# Minibinder replacements against a nuclear transport factor 2 family protein

The target is a nuclear transport factor 2 family protein from Paraburkholderia.

Target sequence: MSLPENGSVEFALTLLLNRFFVYLDDRKYDELIRLFAANGVWHRQGVTLEGPAKILDALQARPADLTTRHLLTNVVPVVESADSVQAVMYITVFADNGPQQPSPLPMALPLQVGVYRARFVLIDEWRIAELRGDPTFRRADR

Starting binder: MKFLSLEEFKELRKKNPEEAMKLVREAYEATKNSPDRPVVNDDFSPPEDLWEILKLAVELARR

Predicted structure:
Amino acid sequence: MSLPENGSVEFALTLLLNRFFVYLDDRKYDELIRLFAANGVWHRQGVTLEGPAKILDALQARPADLTTRHLLTNVVPVVESADSVQAVMYITVFADNGPQQPSPLPMALPLQVGVYRARFVLIDEWRIAELRGDPTFRRADR
Amino acid sequence: MKFLSLEEFKELRKKNPEEAMKLVREAYEATKNSPDRPVVNDDFSPPEDLWEILKLAVELARR
């Protein structure tokens, strides 16, 4: 039972993270903030956003002409208890924030590659308690 | 458009994040047609990148 239960948790958390980045890229911010615990925090751009309302306010400032794709890979969860898990993952980000003309946009190198670290807590379902991303590579000519 | 130094912008983000976000939104609009605007990923871009857009917005307003 323990291996299948841990595998089920790992799958559920990987799906949650995939949903998070799809919602971010698709500007589905109401759906995104529901993935956080009520006291969950996102450390973003040098500030700590405490709670879903502050996270929503920050995301609404994203420019209207920004197109992003966050490609999630290398998710490594570490179960701490029945109701607490931490994970490390890699994110490759493609971004363009100019006028939106062609579809598809011209291919460019990734803007950034970085490491996200997340902590999850189980309440009625798994929620993000803490989230931090740190860049490892950044495109020099932006 | 109000000019802020980088240090003033960082302090504003800590003290009054709603006002800082308003300035960033205004700067994005003011620079939308500029070929000089850098591409930023606001998920883990440092505040310096956002400040560069504010600075550009002020420069464009002075032309």

All structures and binding outcomes here are computed predictions, not measurements.

## The binder's long loop and its neighboring helices

Problem: Is binder replacement P47->K, in helix 3, beneficial, detrimental, or neutral?

Solution: Predicted detrimental. Neither version is placed reliably on the target, so contacts cannot explain why.

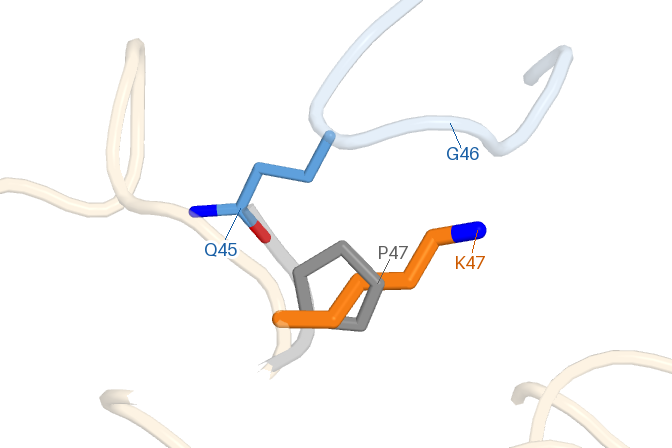
P47->K near target Q45 and G46, with the old side chain gray, the new one orange and target residues blue. In every panel, a dashed line is a polar contact in that particular model; the description keeps to bonds found in a majority of the models.

Problem: Would R37->V, in the loop, be a gain or a loss for binding?

Solution: A predicted loss. Again, there is no trustworthy complex to interpret.

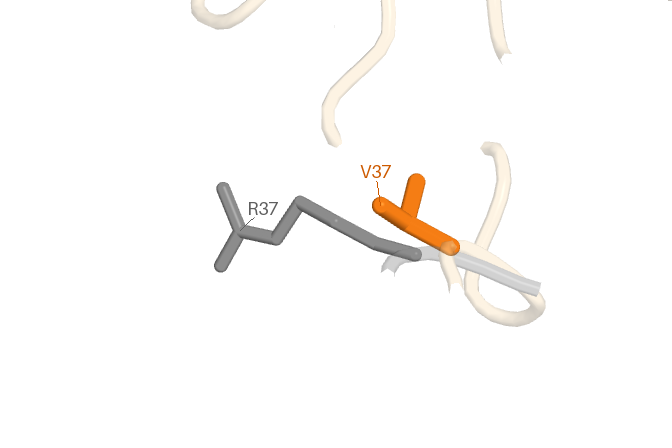
R37->V, with the old binder laid onto the new pose.

Problem: Is the loop replacement D42->W harmful or helpful to the complex?

Solution: Helpful in the model, and this candidate becomes the parent sequence. A defined interface appears, with binder W42 making backbone hydrogen bonds to target R44 and Q45 and resting against P63 and L66. Its large ring probably suits that nonpolar patch better than a charged aspartate.

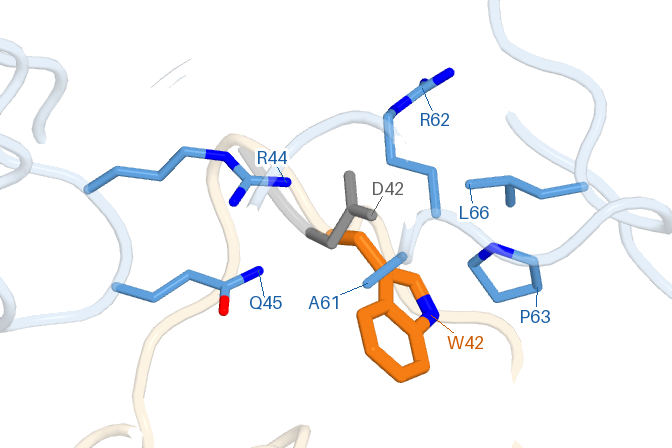
D42->W with target R44, Q45, P63 and L66.

Problem: Which label fits N41->D, in the loop: beneficial, detrimental, or neutral?

Solution: Predicted neutral, so it is not kept. Aspartate retains the hydrogen bond to target H70, loses the one to Q112 and touches V93, apparently an even trade.

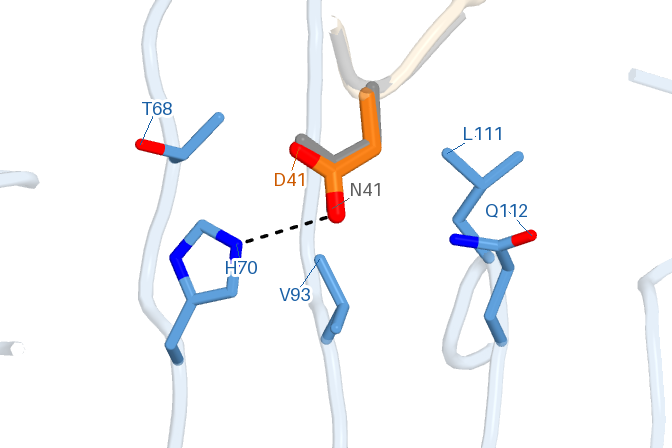
N41->D with target H70, V93 and Q112.

Problem: Would N41->E + W42->F + L50->R, spanning the loop and helix 3, be a gain or a loss?

Solution: A large predicted loss. The binder no longer settles convincingly on the target. Its N41 and W42 are well engaged in the parent sequence, whereas L50 only grazes target Q45, but no single replacement can be blamed.

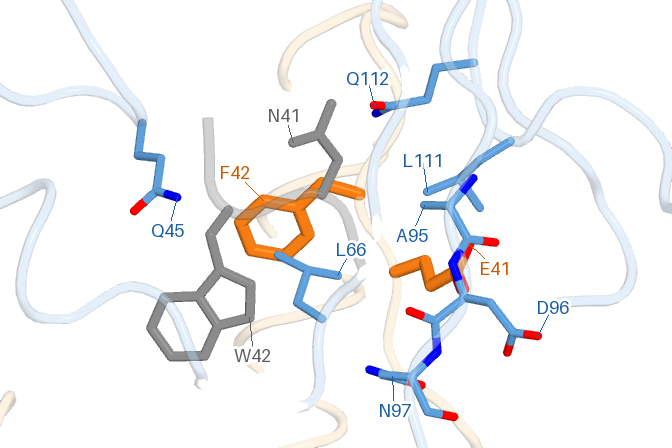
N41->E + W42->F laid onto the earlier pose, near target Q45, L66 and Q112.

Problem: Is R25->Y, in helix 2, harmful or helpful?

Solution: Neither; it is modelled as roughly neutral and is not kept. Both side chains lie against target A61. Binder Y28 loses contact with target D65 and N97, perhaps offset by new loop contacts with target Q45 and R138.

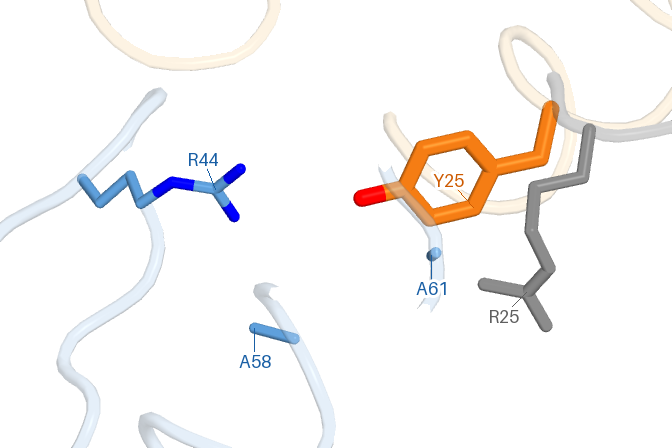
R25->Y with target R44, A58 and A61.

Problem: Is R37->W, in the loop, beneficial, detrimental, or neutral?

Solution: Strongly detrimental by prediction. Binder R37 forms a salt bridge with target D65, and with tryptophan the placement becomes uncertain. Since valine also fares worse, the positive charge probably matters.

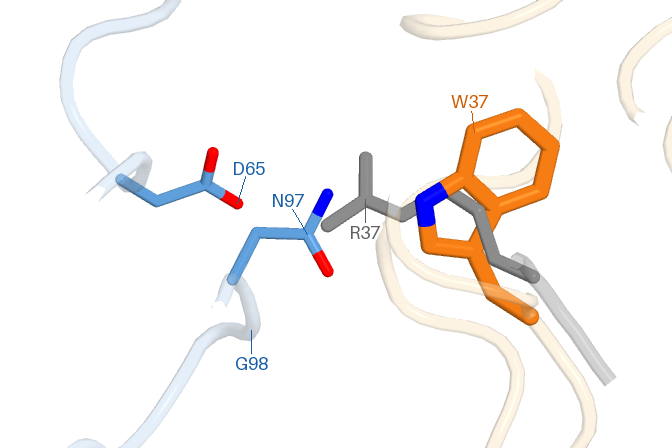
R37->W laid onto the earlier pose, near target D65 and N97.

Problem: Would P17->G, in helix 2, be a gain or a loss?

Solution: A large predicted gain, carried forward. Proline presses on target V47, while glycine only brushes that area. Binder E18 now meets V47, and binder R13 and N41 gain hydrogen bonds to target Q45. Removing the rigid ring may let these residues settle closer.

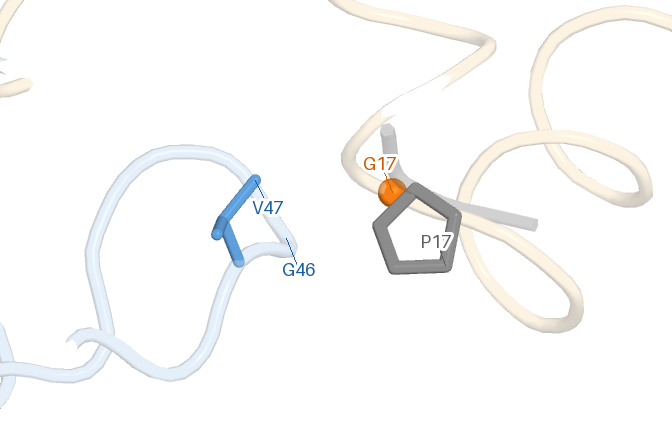
P17->G near target G46 and V47, with the old binder laid onto the new pose.

## From the loop into helix 3

Problem: With G17 in the binder, is N41->D harmful or helpful?

Solution: Helpful in the prediction, and it joins the parent sequence. Aspartate gives up a backbone hydrogen bond to target Q45 but keeps the bonds to H70 and Q112 and adds contact with V93. The earlier aspartate candidate loses the Q112 bond, suggesting that the benefit depends on how the loop sits.

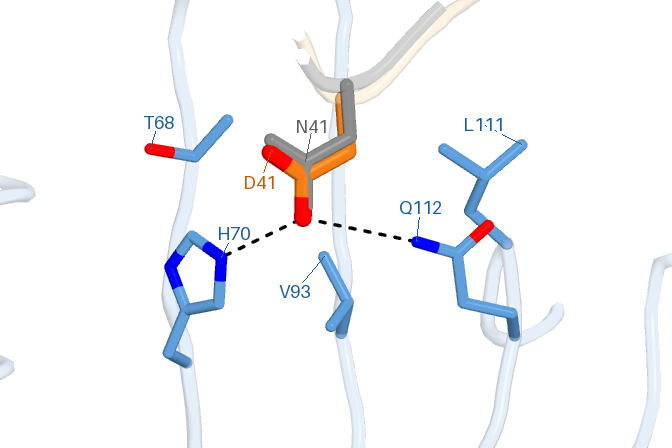
N41->D with target H70, V93 and Q112.

Problem: Which label fits D49->E, in helix 3: beneficial, detrimental, or neutral?

Solution: Predicted to be strongly detrimental. The salt bridge to target R138 survives, but binder R13 and S45 lose hydrogen bonds to target Q45. The longer side chain may preserve its charge pairing by nudging the binder out of position.

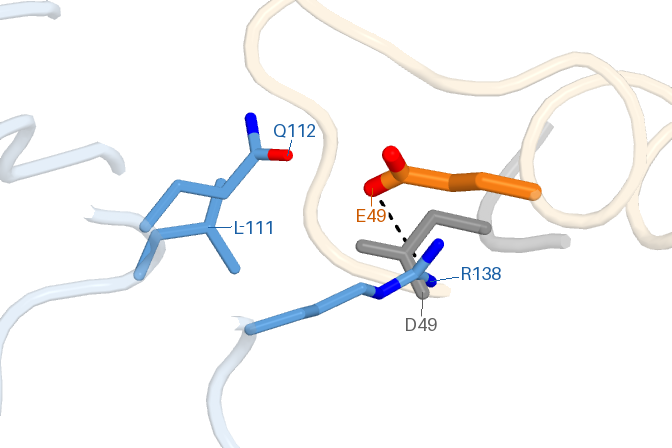
D49->E with target L111, Q112 and R138.

Problem: Would S45->P, in the loop, be a gain or a loss?

Solution: A large computed loss. Serine makes a backbone hydrogen bond to target Q45, whereas proline finds no lasting contact, and binder R13 also lets go of Q45. Proline's restricted backbone may fit poorly in this version of the loop.

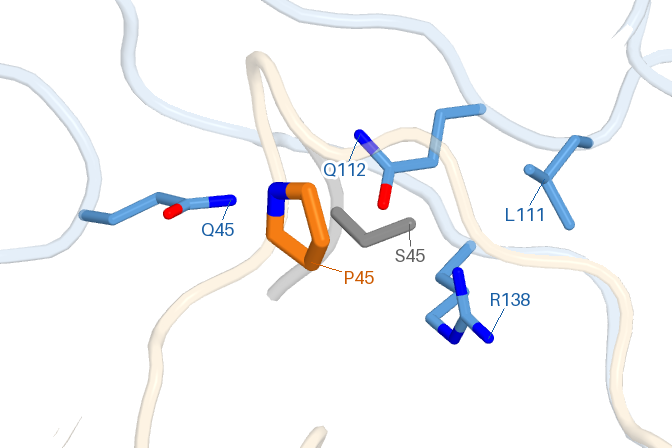
S45->P with target Q45, Q112 and R138.

Problem: Is the loop replacement P46->V harmful or helpful?

Solution: Very harmful in the model. Proline lies against target P135 and R138, while valine reaches only P135. Contacts shift elsewhere too, so the ring may help hold the loop's shape.

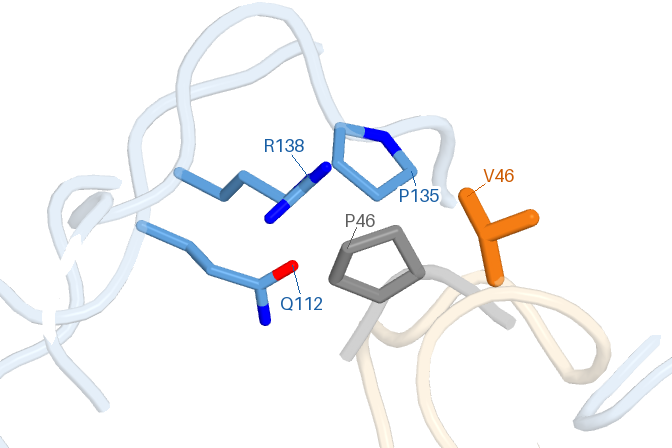
P46->V with target Q112, P135 and R138.

## Helix 2 and the middle of the loop

Problem: Is R25->V, in helix 2, beneficial, detrimental, or neutral?

Solution: Predicted detrimental. Arginine hydrogen-bonds to the backbone of target A61, which valine scarcely reaches, and binder E18 and M21 lose contacts too. Given that tyrosine is tolerated, reach probably matters more than charge here.

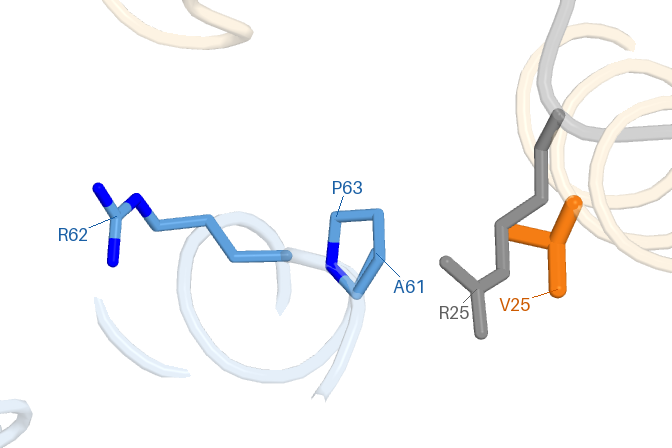
R25->V with target A61, R62 and P63.

Problem: Would R25->Y + F44->N + S45->P, in helix 2 and the loop, be a gain or a loss?

Solution: A predicted gain, and all three enter the parent sequence. Binder Y25 trades arginine's hydrogen bond to target A61 for one to Q45, while leaning on A61. Binder N44 gives up phenylalanine's contacts with target I91 and V93, stays against Y116 and G133 through P135, and adds backbone-mediated hydrogen bonds with Q112 and D134. Binder P45 now rests on target Q45.

Because S45->P alone fares much worse, its companions seem to accommodate it, but none earns the credit individually.

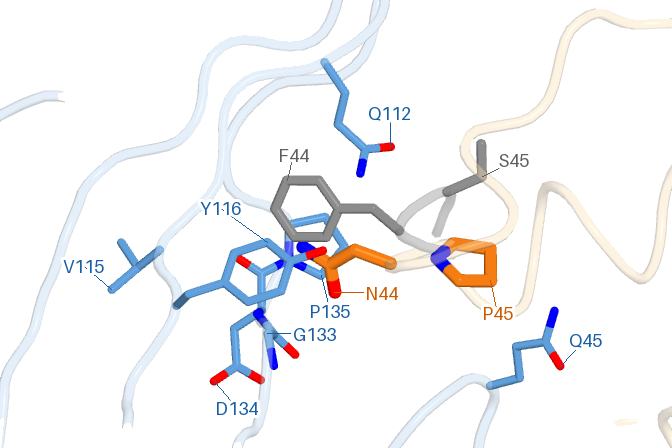
F44->N + S45->P with target Q45, Q112, Y116 and D134.

Problem: Is D43->M, in the loop, harmful or helpful?

Solution: Very harmful by prediction. Aspartate touches target L24 and forms salt bridges with R44 and R62. Uncharged methionine cannot pair with these arginines, which likely explains why no reliable complex emerges.

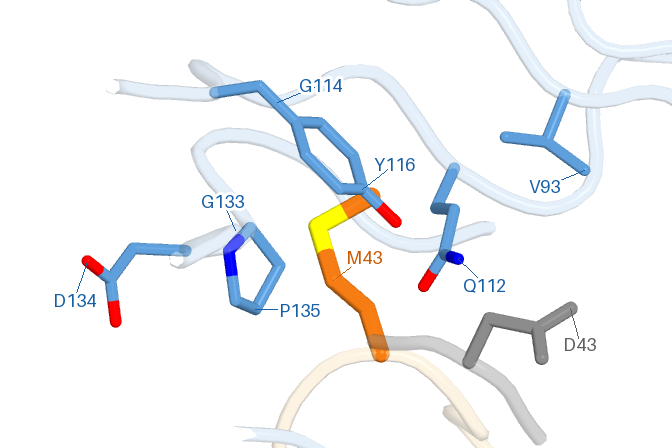
D43->M with target V93, Q112, Y116 and P135.

Problem: Which label fits M21->K + D43->E + P46->I, in helix 2 and the loop: beneficial, detrimental, or neutral?

Solution: Strongly detrimental in the model. In the parent sequence, these positions meet target Q45, the R44 and R62 pair, and P135, respectively. The candidate has no dependable placement. Keeping the negative charge at binder position 43 is not enough in this combination, though the individual effects cannot be separated.

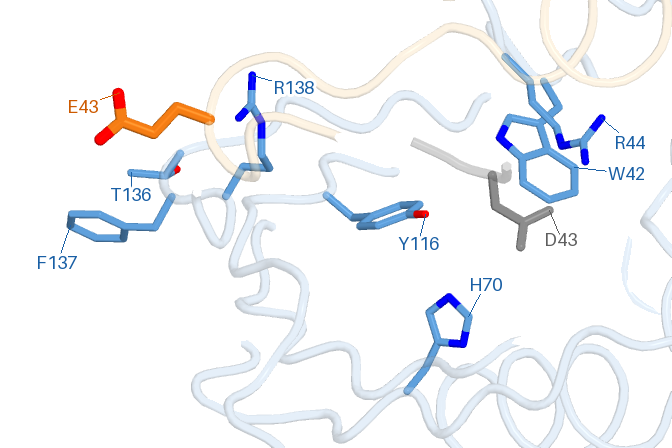
D43->E laid onto the earlier pose, near target R44, H70 and Y116.

Problem: Would W42->P, in the binder's loop, be a gain or a loss?

Solution: A large predicted loss, leaving the complex poorly defined. Proline probably cannot cover target P63 and L66 as tryptophan does. It also lacks a backbone amide hydrogen, which may disrupt the bonding to target R44 and Q45.

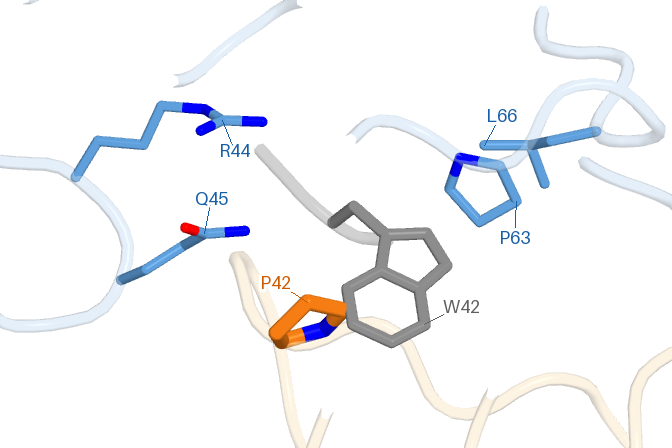
W42->P laid onto the earlier pose, near target R44, Q45, P63 and L66.

Problem: Is M21->I, in helix 2, harmful or helpful?

Solution: Neither; it is predicted to be roughly neutral, so methionine stays. Both nonpolar side chains sit against target Q45, which appears to accept either shape.

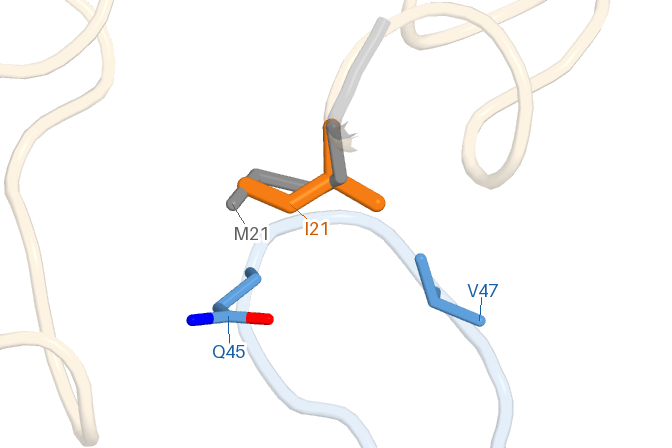
M21->I with target Q45 and V47.

## The whole interface

The best design carries P17->G + R25->Y + N41->D + D42->W + F44->N + S45->P. It is predicted to bind far better than the start, with a confidently modelled interface.

Final binder: MKFLSLEEFKELRKKNGEEAMKLVYEAYEATKNSPDRPVVDWDNPPPEDLWEILKLAVELARR

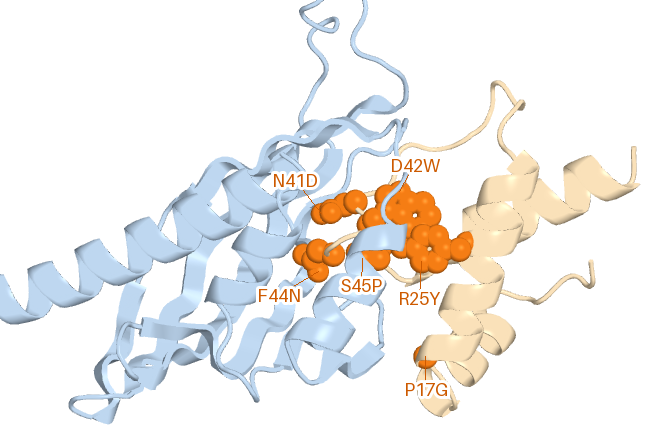
The final complex, with the target pale blue, the binder pale orange and side chains that differ from the start as orange spheres.

The predictions favor an interface carried mainly by the binder's loop. They call for tryptophan at position 42 against target P63 and L66, aspartate at 41 near target V93 and Q112, and proline at 46 against target P135. They also favor complementary charges: binder D43 with target R44 and R62, binder R37 with target D65, and binder D49 with target R138.

In helix 2, the models prefer glycine at 17 and a long, hydrogen-bonding side chain at 25, and accept methionine or isoleucine at 21. Binder N44 and P45 are supported only as a set with Y25.

The binder changes to avoid, by these predictions, are removing the charge at 37 or 43, lengthening the acid at 49, and placing valine at 25 or 46, lysine at 47, proline at 42, or proline at 45 on its own.